# Side-chain replacements in a nanobody against an ImmA/IrrE family metallo-endopeptidase

The target was an ImmA/IrrE family metallo-endopeptidase from Bacillota.

Target sequence: MDIKDILFGFLFEIAKEYKLDVNLEEPGSPIPTCVVPEDRNIFLNYTDVGERKQAFQFAHELGHYLNGDQERCDCDSAILDIKIEYYADRTATKLILKGLSKNSIYFSNLYDLMEICAIPFNMVDCVNELITNQYPSLIASFN

Starting nanobody (VHH), numbered sequentially rather than by an antibody scheme: QVQLQESGGGLVQPGGSLRLSCAASGTSFNPNAMGWYRQAPGKERELVASITMGGTTNYAESVEGRFTISRDNVKNTLYLQMNSLKPEDTAMYYCRDFVDLSWGQGTQVTVSS

Backbone model:
Amino acid sequence: MDIKDILFGFLFEIAKEYKLDVNLEEPGSPIPTCVVPEDRNIFLNYTDVGERKQAFQFAHELGHYLNGDQERCDCDSAILDIKIEYYADRTATKLILKGLSKNSIYFSNLYDLMEICAIPFNMVDCVNELITNQYPSLIASFN
Amino acid sequence: QVQLQESGGGLVQPGGSLRLSCAASGTSFNPNAMGWYRQAPGKERELVASITMGGTTNYAESVEGRFTISRDNVKNTLYLQMNSLKPEDTAMYYCRDFVDLSWGQGTQVTVSS
């Protein structure tokens, strides 16, 4: 299995533990990727989403749920809050690195890890902190 | 690695109260979503209560109104206040970090007359 499939399976088991229903939308569905925490539903719409980005997108919605954020399915009703999105990405990044560690997936450098896992560039300090403090073996040159 | 250590279990009569503690170590001060599970003999481990990073709580129907999950981010400690205990609450209780996926060793709660 490639990295995308391994990470997706990892995230799916986490969602299952939390009794979240994960709904993979059919191509072209009008339902956006989002989480409805009160119904314990995650919707994943991968229309026009490259395979490389799919695991992180899933982790981002799990991040909203684990952070206690409100429903994010309606852009018109949501106030864009840079801090809420940042913390969702931060939790998503923690989950991705845990998934890599549990599955013994290693990289030669931090930037290749971030590119392949589609971790946003504004998470670079978070990734560096996690590698340094928790997952030094994920990066071969980090010793 | 995150290390979790439960305490506060014991023997108590029906209607009594206990407070479980879970001390977390080996992590930064970034709080993760956490929860309490329990496993009675011959049964599967079940989620009892959870708390998100932002403080939102959830409870299993069987304990709602009787149990309260809380945390102290300064002490890095998760709590479960258990009131109005019933024999059905007898189980090993486990602390879990939902992001790091670590478990504690468990603490036994026994409710018996």

Every structure and binding outcome described here came from prediction, and none was measured.

## Gly54Ala

In silico, the Gly54Ala candidate's affinity was about level with that of its parent, the starting design. Gly54, in the nanobody's CDR2, made a backbone-to-backbone hydrogen bond with target Asn67, and alanine kept it. That bond needs no side chain, and there was apparently room for a methyl group. The parent stayed as it was.

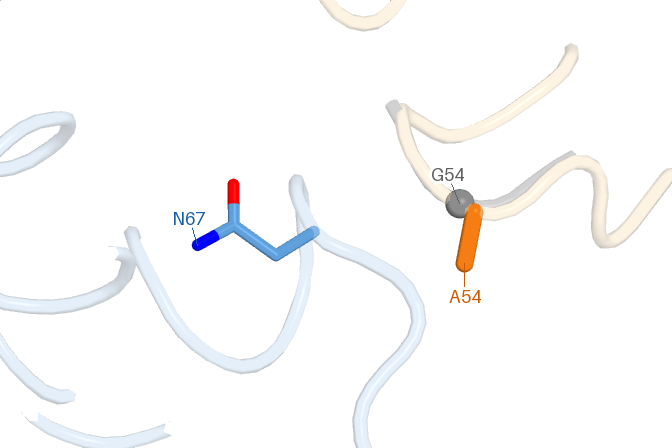
Gly54Ala beside target Asn67, with the old residue in gray, the new side chain in orange and the target in blue. The close-ups each come from a single predicted structure, whose polar contacts are dashed; a bond that most other predictions lack is treated as absent in the text.

## Thr52Ile + Phe98Gly

Versus the parent, Thr52Ile + Phe98Gly was predicted to bind far worse. Thr52 in CDR2 had rested against target Leu66 and Gly68, while Phe98 in CDR3 lay against target Tyr18 and Leu66 and made a backbone hydrogen bond to Tyr18. The candidate could not be placed reliably on the target and was dropped. Trading a ring for flexible glycine could leave a gap and loosen the loop, but either replacement may have contributed.

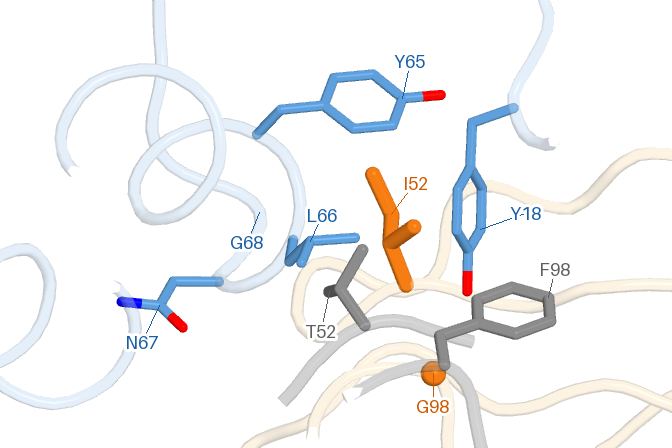
Thr52Ile + Phe98Gly, with target Tyr18 and the stretch from Tyr65 to Gly68.

## Asn32Pro + Leu101Gly

Asn32Pro + Leu101Gly was expected to weaken the complex severely. Asn32 in CDR1 had hydrogen-bonded to target Lys94, and Leu101 in CDR3 had nestled against target Phe10, Ile14 and Lys98. No dependable binding mode emerged, and the pair was discarded. Proline lacks the side-chain amide and glycine offers almost no hydrophobic surface, so both were plausible causes.

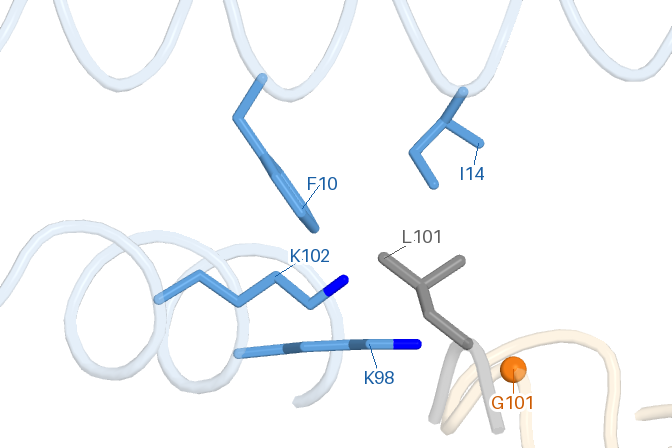
The Leu101Gly replacement, with target Phe10, Ile14, Lys98 and Lys102.

## Asn32His

The Asn32His candidate's predicted affinity for the target fell sharply, and the parent was retained. The model was too uncertain to show what became of the hydrogen bond to target Lys94. Histidine can also form hydrogen bonds, so polarity alone seemed insufficient here; the smaller size or particular geometry of asparagine probably mattered.

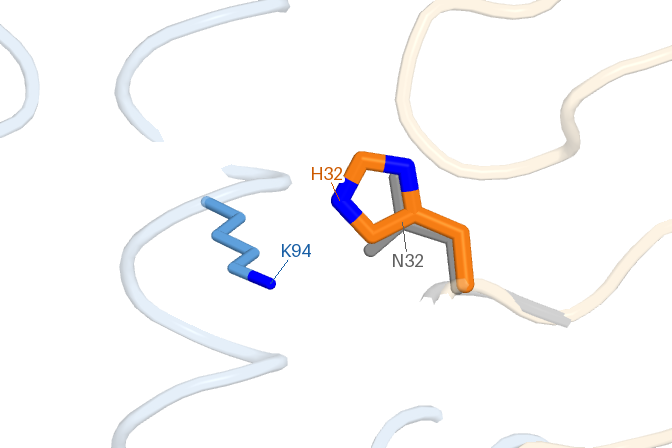
Asn32His laid onto the parent's pose, next to target Lys94.

## Asp100Ile

Introducing Asp100Ile greatly lowered computed binding. Asp100 in CDR3 had held target Lys98 through both a backbone hydrogen bond and a salt bridge. The isoleucine candidate found no convincing position and was set aside. A branched hydrocarbon cannot pair with lysine's charge and was probably a poor match for this polar spot.

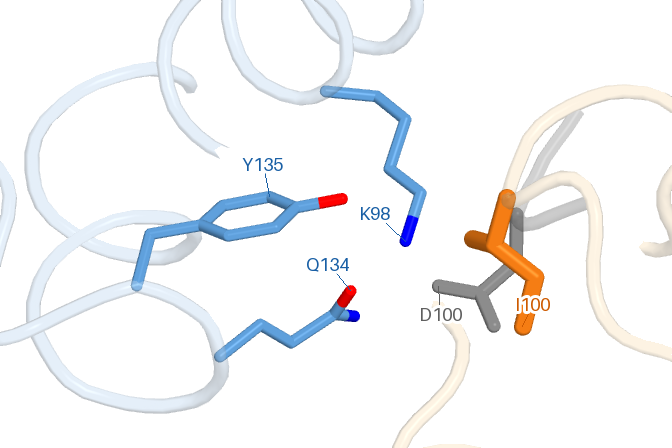
Asp100Ile among target Lys98, Gln134 and Tyr135.

## Thr56His + Asp100Lys

Thr56His + Asp100Lys amounted to a large predicted setback. Thr56 in CDR2 had only grazed target Gly68, whereas Asp100 was paired with target Lys98. Repulsion between the new lysine and Lys98 was a natural suspect, but there was no trustworthy complex to inspect, and the histidine's share was unknown. Neither replacement was kept.

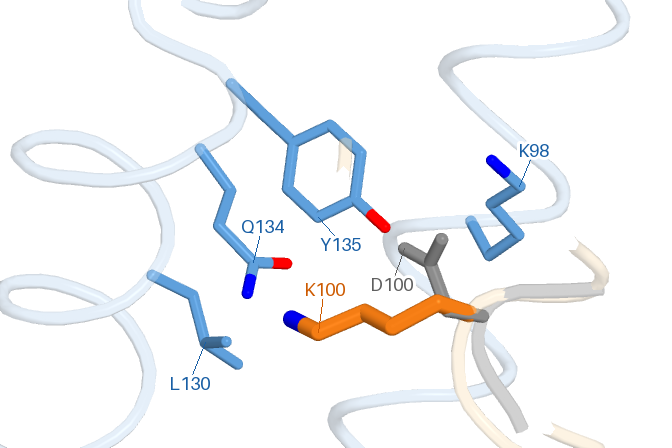
Asp100Lys laid onto the parent's pose, with target Lys98, Leu130, Gln134 and Tyr135.

## Asn58Asp

In silico, the Asn58Asp candidate's affinity improved over the parent's. Asn58 in CDR2 had merely brushed target Tyr65, but aspartate formed a salt bridge with Arg40, on a target strand. The two side chains are nearly the same shape, so the added negative charge was the likely benefit. Elsewhere, nanobody Thr27 gained a hydrogen bond to target Gln134. This candidate became the parent.

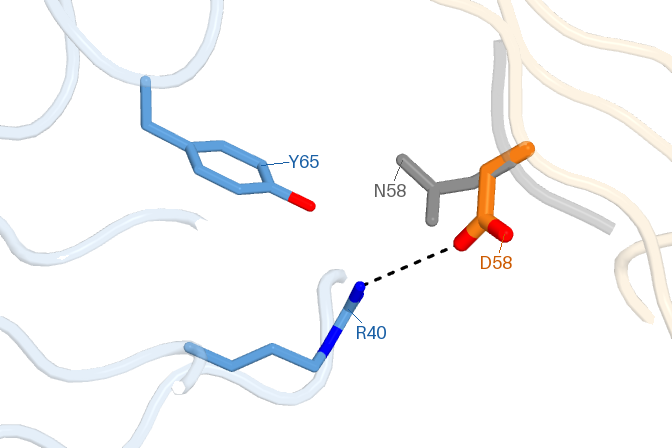
Asn58Asp with target Arg40 and Tyr65.

## Ser28Lys

Compared with the new parent, Ser28Lys was modelled as binding about equally well. Ser28 in CDR1 had hydrogen-bonded to target Glu129, while lysine made only glancing contact with target Asn133. The serine's bond therefore seemed to be worth little, as is common where water competes for the same groups. The lysine was not carried forward.

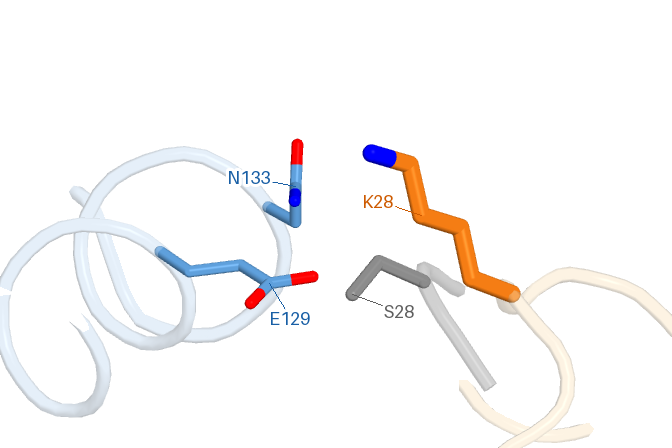
Ser28Lys with target Glu129 and Asn133.

## Leu101Gly

On its own, Leu101Gly was expected to destabilize the complex badly. Without the leucine that had lain against target Phe10, Ile14 and Lys98, the nanobody had no well-defined placement. This suggested that Leu101 was a hydrophobic anchor on the target's helices, and it stayed. Its loss could have sufficed to sink the earlier pairing with Asn32Pro, leaving the proline's own effect unknown.

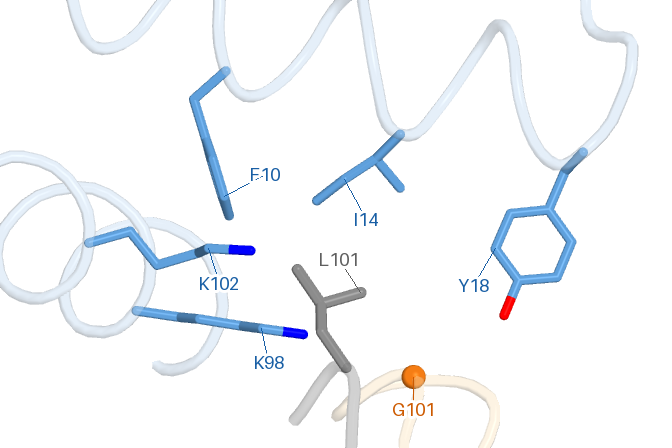
Leu101Gly with target Phe10, Ile14, Tyr18, Lys98 and Lys102.

## Phe98Leu

The Phe98Leu candidate's predicted affinity increased greatly. Leucine preserved both the backbone hydrogen bond and the packing with target Tyr18, but gave up the contact with target Leu66. Nanobody Tyr37 regained the packing against target Glu17 seen at the start, Asp100 gained a hydrogen bond to target Gln134, and Ser28 lost its bond to target Glu129.

A smaller side chain that was still hydrophobic may have let CDR3 and the neighbouring framework settle more comfortably, although the contacts alone did not explain so large a gain. The parent now carried Asn58Asp + Phe98Leu.

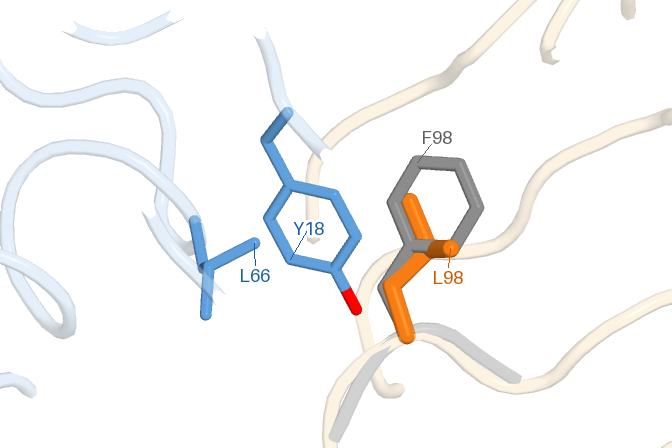
Phe98Leu with target Tyr18 and Leu66.

## Asp100Gln

Introducing Asp100Gln lowered predicted binding. In this parent, Asp100 made a backbone hydrogen bond to target Lys98 and a hydrogen bond to target Gln134; glutamine kept only the former. Taken with the isoleucine and lysine candidates, this suggested that a short, negatively charged side chain best suited the space beside Lys98 and Gln134. Aspartate was retained.

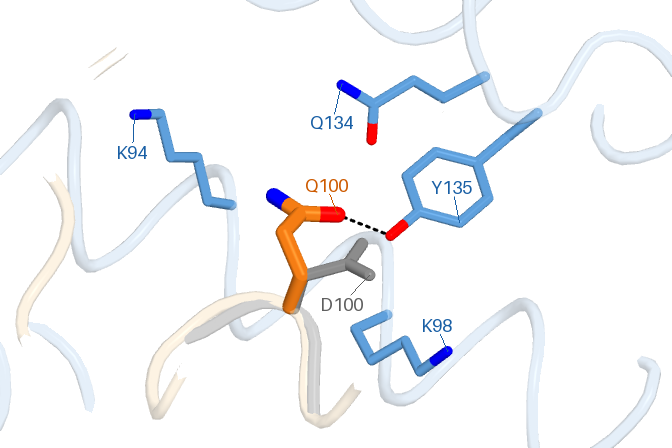
Asp100Gln with target Lys94, Lys98, Gln134 and Tyr135.

## Ser28Asp

Ser28Asp came out as an essentially neutral change in the predictions. Neither the parent's serine nor the aspartate held a lasting contact with the target, so the new charge apparently had no partner. The parent was unchanged.

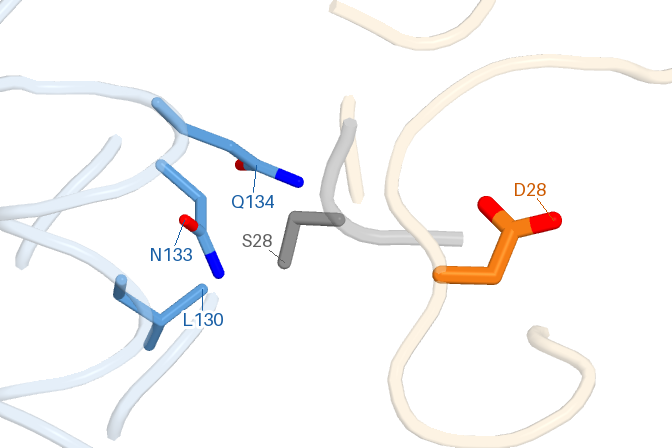
Ser28Asp with target Leu130, Asn133 and Gln134.

## Ser28Arg

The computed affinity of Ser28Arg was roughly on par with the parent's. Despite its reach, arginine engaged the target no more consistently than serine, and it was not adopted. With lysine, aspartate and arginine all tolerated, nanobody position 28 appeared to lie outside the working part of the interface.

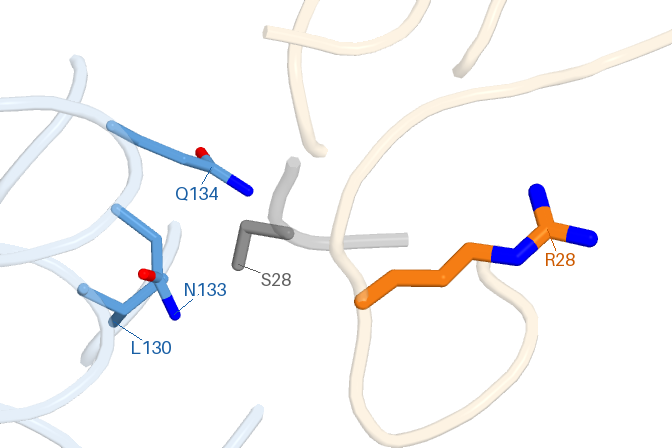
Ser28Arg with target Leu130, Asn133 and Gln134.

## Thr52Ile + Val99Ile

Against the parent, Thr52Ile + Val99Ile was predicted to bind much more weakly, and it was dropped. Nanobody Thr52 had fitted against target Leu66, Asn67 and Gly68, whereas isoleucine met Tyr65 and Leu66. In CDR3, Val99 had touched target Thr91, Lys94 and Leu95; isoleucine exchanged the Leu95 contact for one with Leu66.

The losses spread to the hydrogen bond from Asn32 to target Lys94, the packing of Met53 against target Tyr87, and the backbone bond from Gly54 to target Asn67. Extra bulk may have nudged the loops out of register. Thr52Ile had now appeared in two poorly performing pairs, but never alone, so the blame could not be assigned.

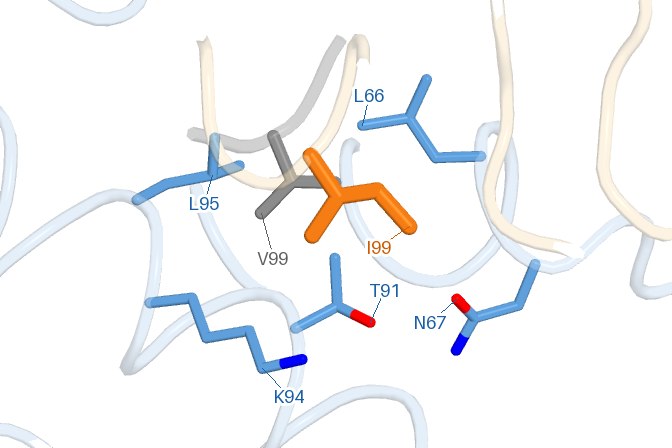
The Val99Ile replacement, with target Leu66, Asn67, Thr91, Lys94 and Leu95.

## Thr52Trp + Gly54Ser

Thr52Trp + Gly54Ser was expected to give a far weaker complex. Tryptophan, like isoleucine before it, lay against target Tyr65 and Leu66 and lost touch with Asn67 and Gly68. Ser54 contacted target Gly68 but lacked glycine's backbone bond to Asn67. Nanobody Met53 lost both its backbone bond to target Leu66 and its packing against Tyr87, and Asp100 lost its bond to target Gln134.

Main chains must approach closely to pair, and the larger side chains probably held CDR2 too far away. Tryptophan was the more obvious obstacle, though its effect was not separated from serine's. Neither was kept.

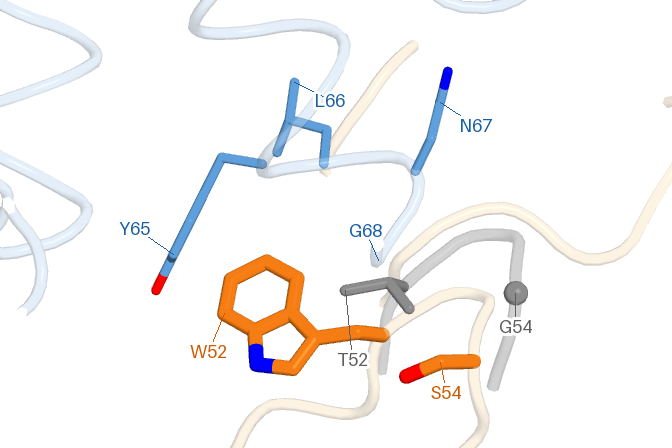
Thr52Trp + Gly54Ser with target Tyr65, Leu66, Asn67 and Gly68.

## Pro31Glu + Gly54Ala

The modelled affinity of Pro31Glu + Gly54Ala rose above the parent's. Pro31 in CDR1 had made no persistent contact, but glutamate lay along target Tyr87 and Arg90 and formed salt bridges with Arg90 and Lys94. Ala54 kept the backbone bond to target Asn67 and added packing against Gly68, while nanobody Val99 lost contact with target Leu95.

Gly54Ala alone had been neutral, which pointed to the glutamate and its match to this basic helix face as the main gain. That comparison involved an earlier parent, however, so a contribution from alanine remained possible. Both replacements passed into the new parent.

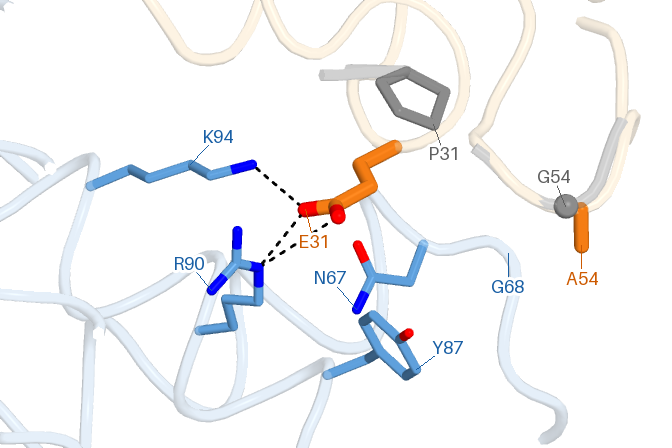
Pro31Glu + Gly54Ala with target Asn67, Gly68, Tyr87, Arg90 and Lys94.

## Arg96Glu + Leu98Ile

Introducing Arg96Glu + Leu98Ile cut predicted binding steeply. Arg96 in CDR3 had formed a salt bridge with target Glu17, whereas glutamate found no stable partner. Ile98 still leaned on target Tyr18, but its backbone hydrogen bond went to target Lys98 instead of Tyr18. Placing a negative charge near Glu17 was a likely cost, and isoleucine's branching close to the backbone may also have shifted the loop. The effects could not be separated, and the parent stood.

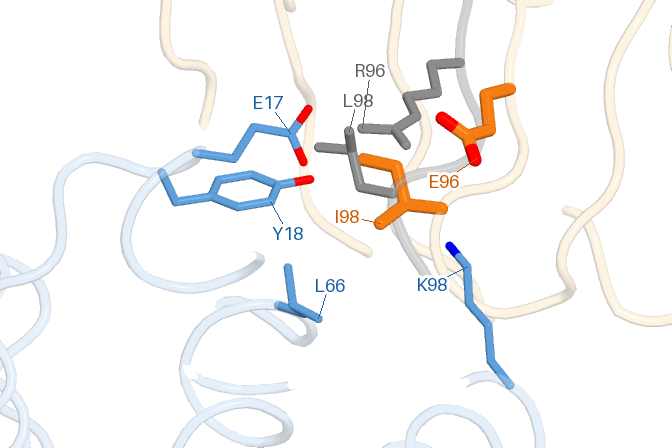
Arg96Glu + Leu98Ile with target Glu17, Tyr18, Leu66 and Lys98.

## Asn58Asp + Phe98Leu + Pro31Glu + Gly54Ala

The best design overall combined these four replacements. It was predicted to bind far better than the starting nanobody, and its interface was modelled with confidence.

Final sequence: QVQLQESGGGLVQPGGSLRLSCAASGTSFNENAMGWYRQAPGKERELVASITMAGTTDYAESVEGRFTISRDNVKNTLYLQMNSLKPEDTAMYYCRDLVDLSWGQGTQVTVSS

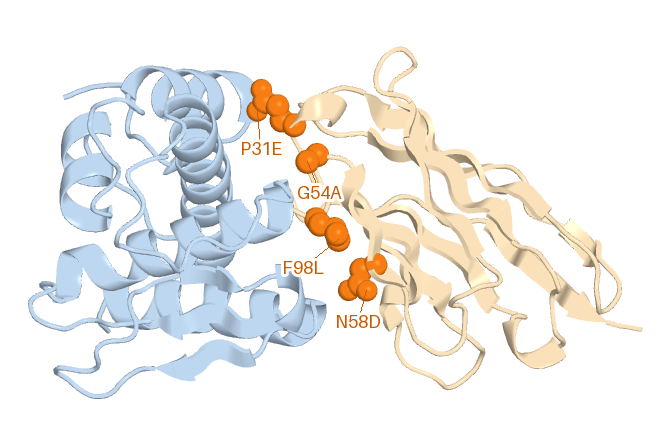
The whole final complex, with the target in pale blue, the nanobody in pale orange and the side chains that differ from the start as orange spheres.

## What the predictions favored

The predictions favored charges matched to each part of the target. On the nanobody, acidic Glu31, Asp58 and Asp100 faced basic sites: target Arg90 and Lys94, target Arg40, and target Lys98, respectively. Nanobody Arg96, supported by framework Tyr37, met target Glu17, and the small amide of Asn32 suited target Lys94.

Hydrophobic contact seemed to work best with moderately sized side chains. Leu101 covered target Phe10 and Ile14, and leucine was preferred to phenylalanine at nanobody position 98, against target Tyr18. Ala33 and Val99 added packing, though neither was tested alone. In CDR2, compact residues, threonine at 52 and glycine or alanine at 54, appeared to let the backbone at 53 and 54 pair with target Leu66 and Asn67.

The models argued against stripping Leu101 to glycine, putting histidine at 32 or giving up the aspartate at 100. On the weaker evidence of paired replacements, they also disfavored bulk at 52, glycine at 98 and a reversed charge at 96. Nanobody position 28 accepted either charge with no clear predicted gain or loss.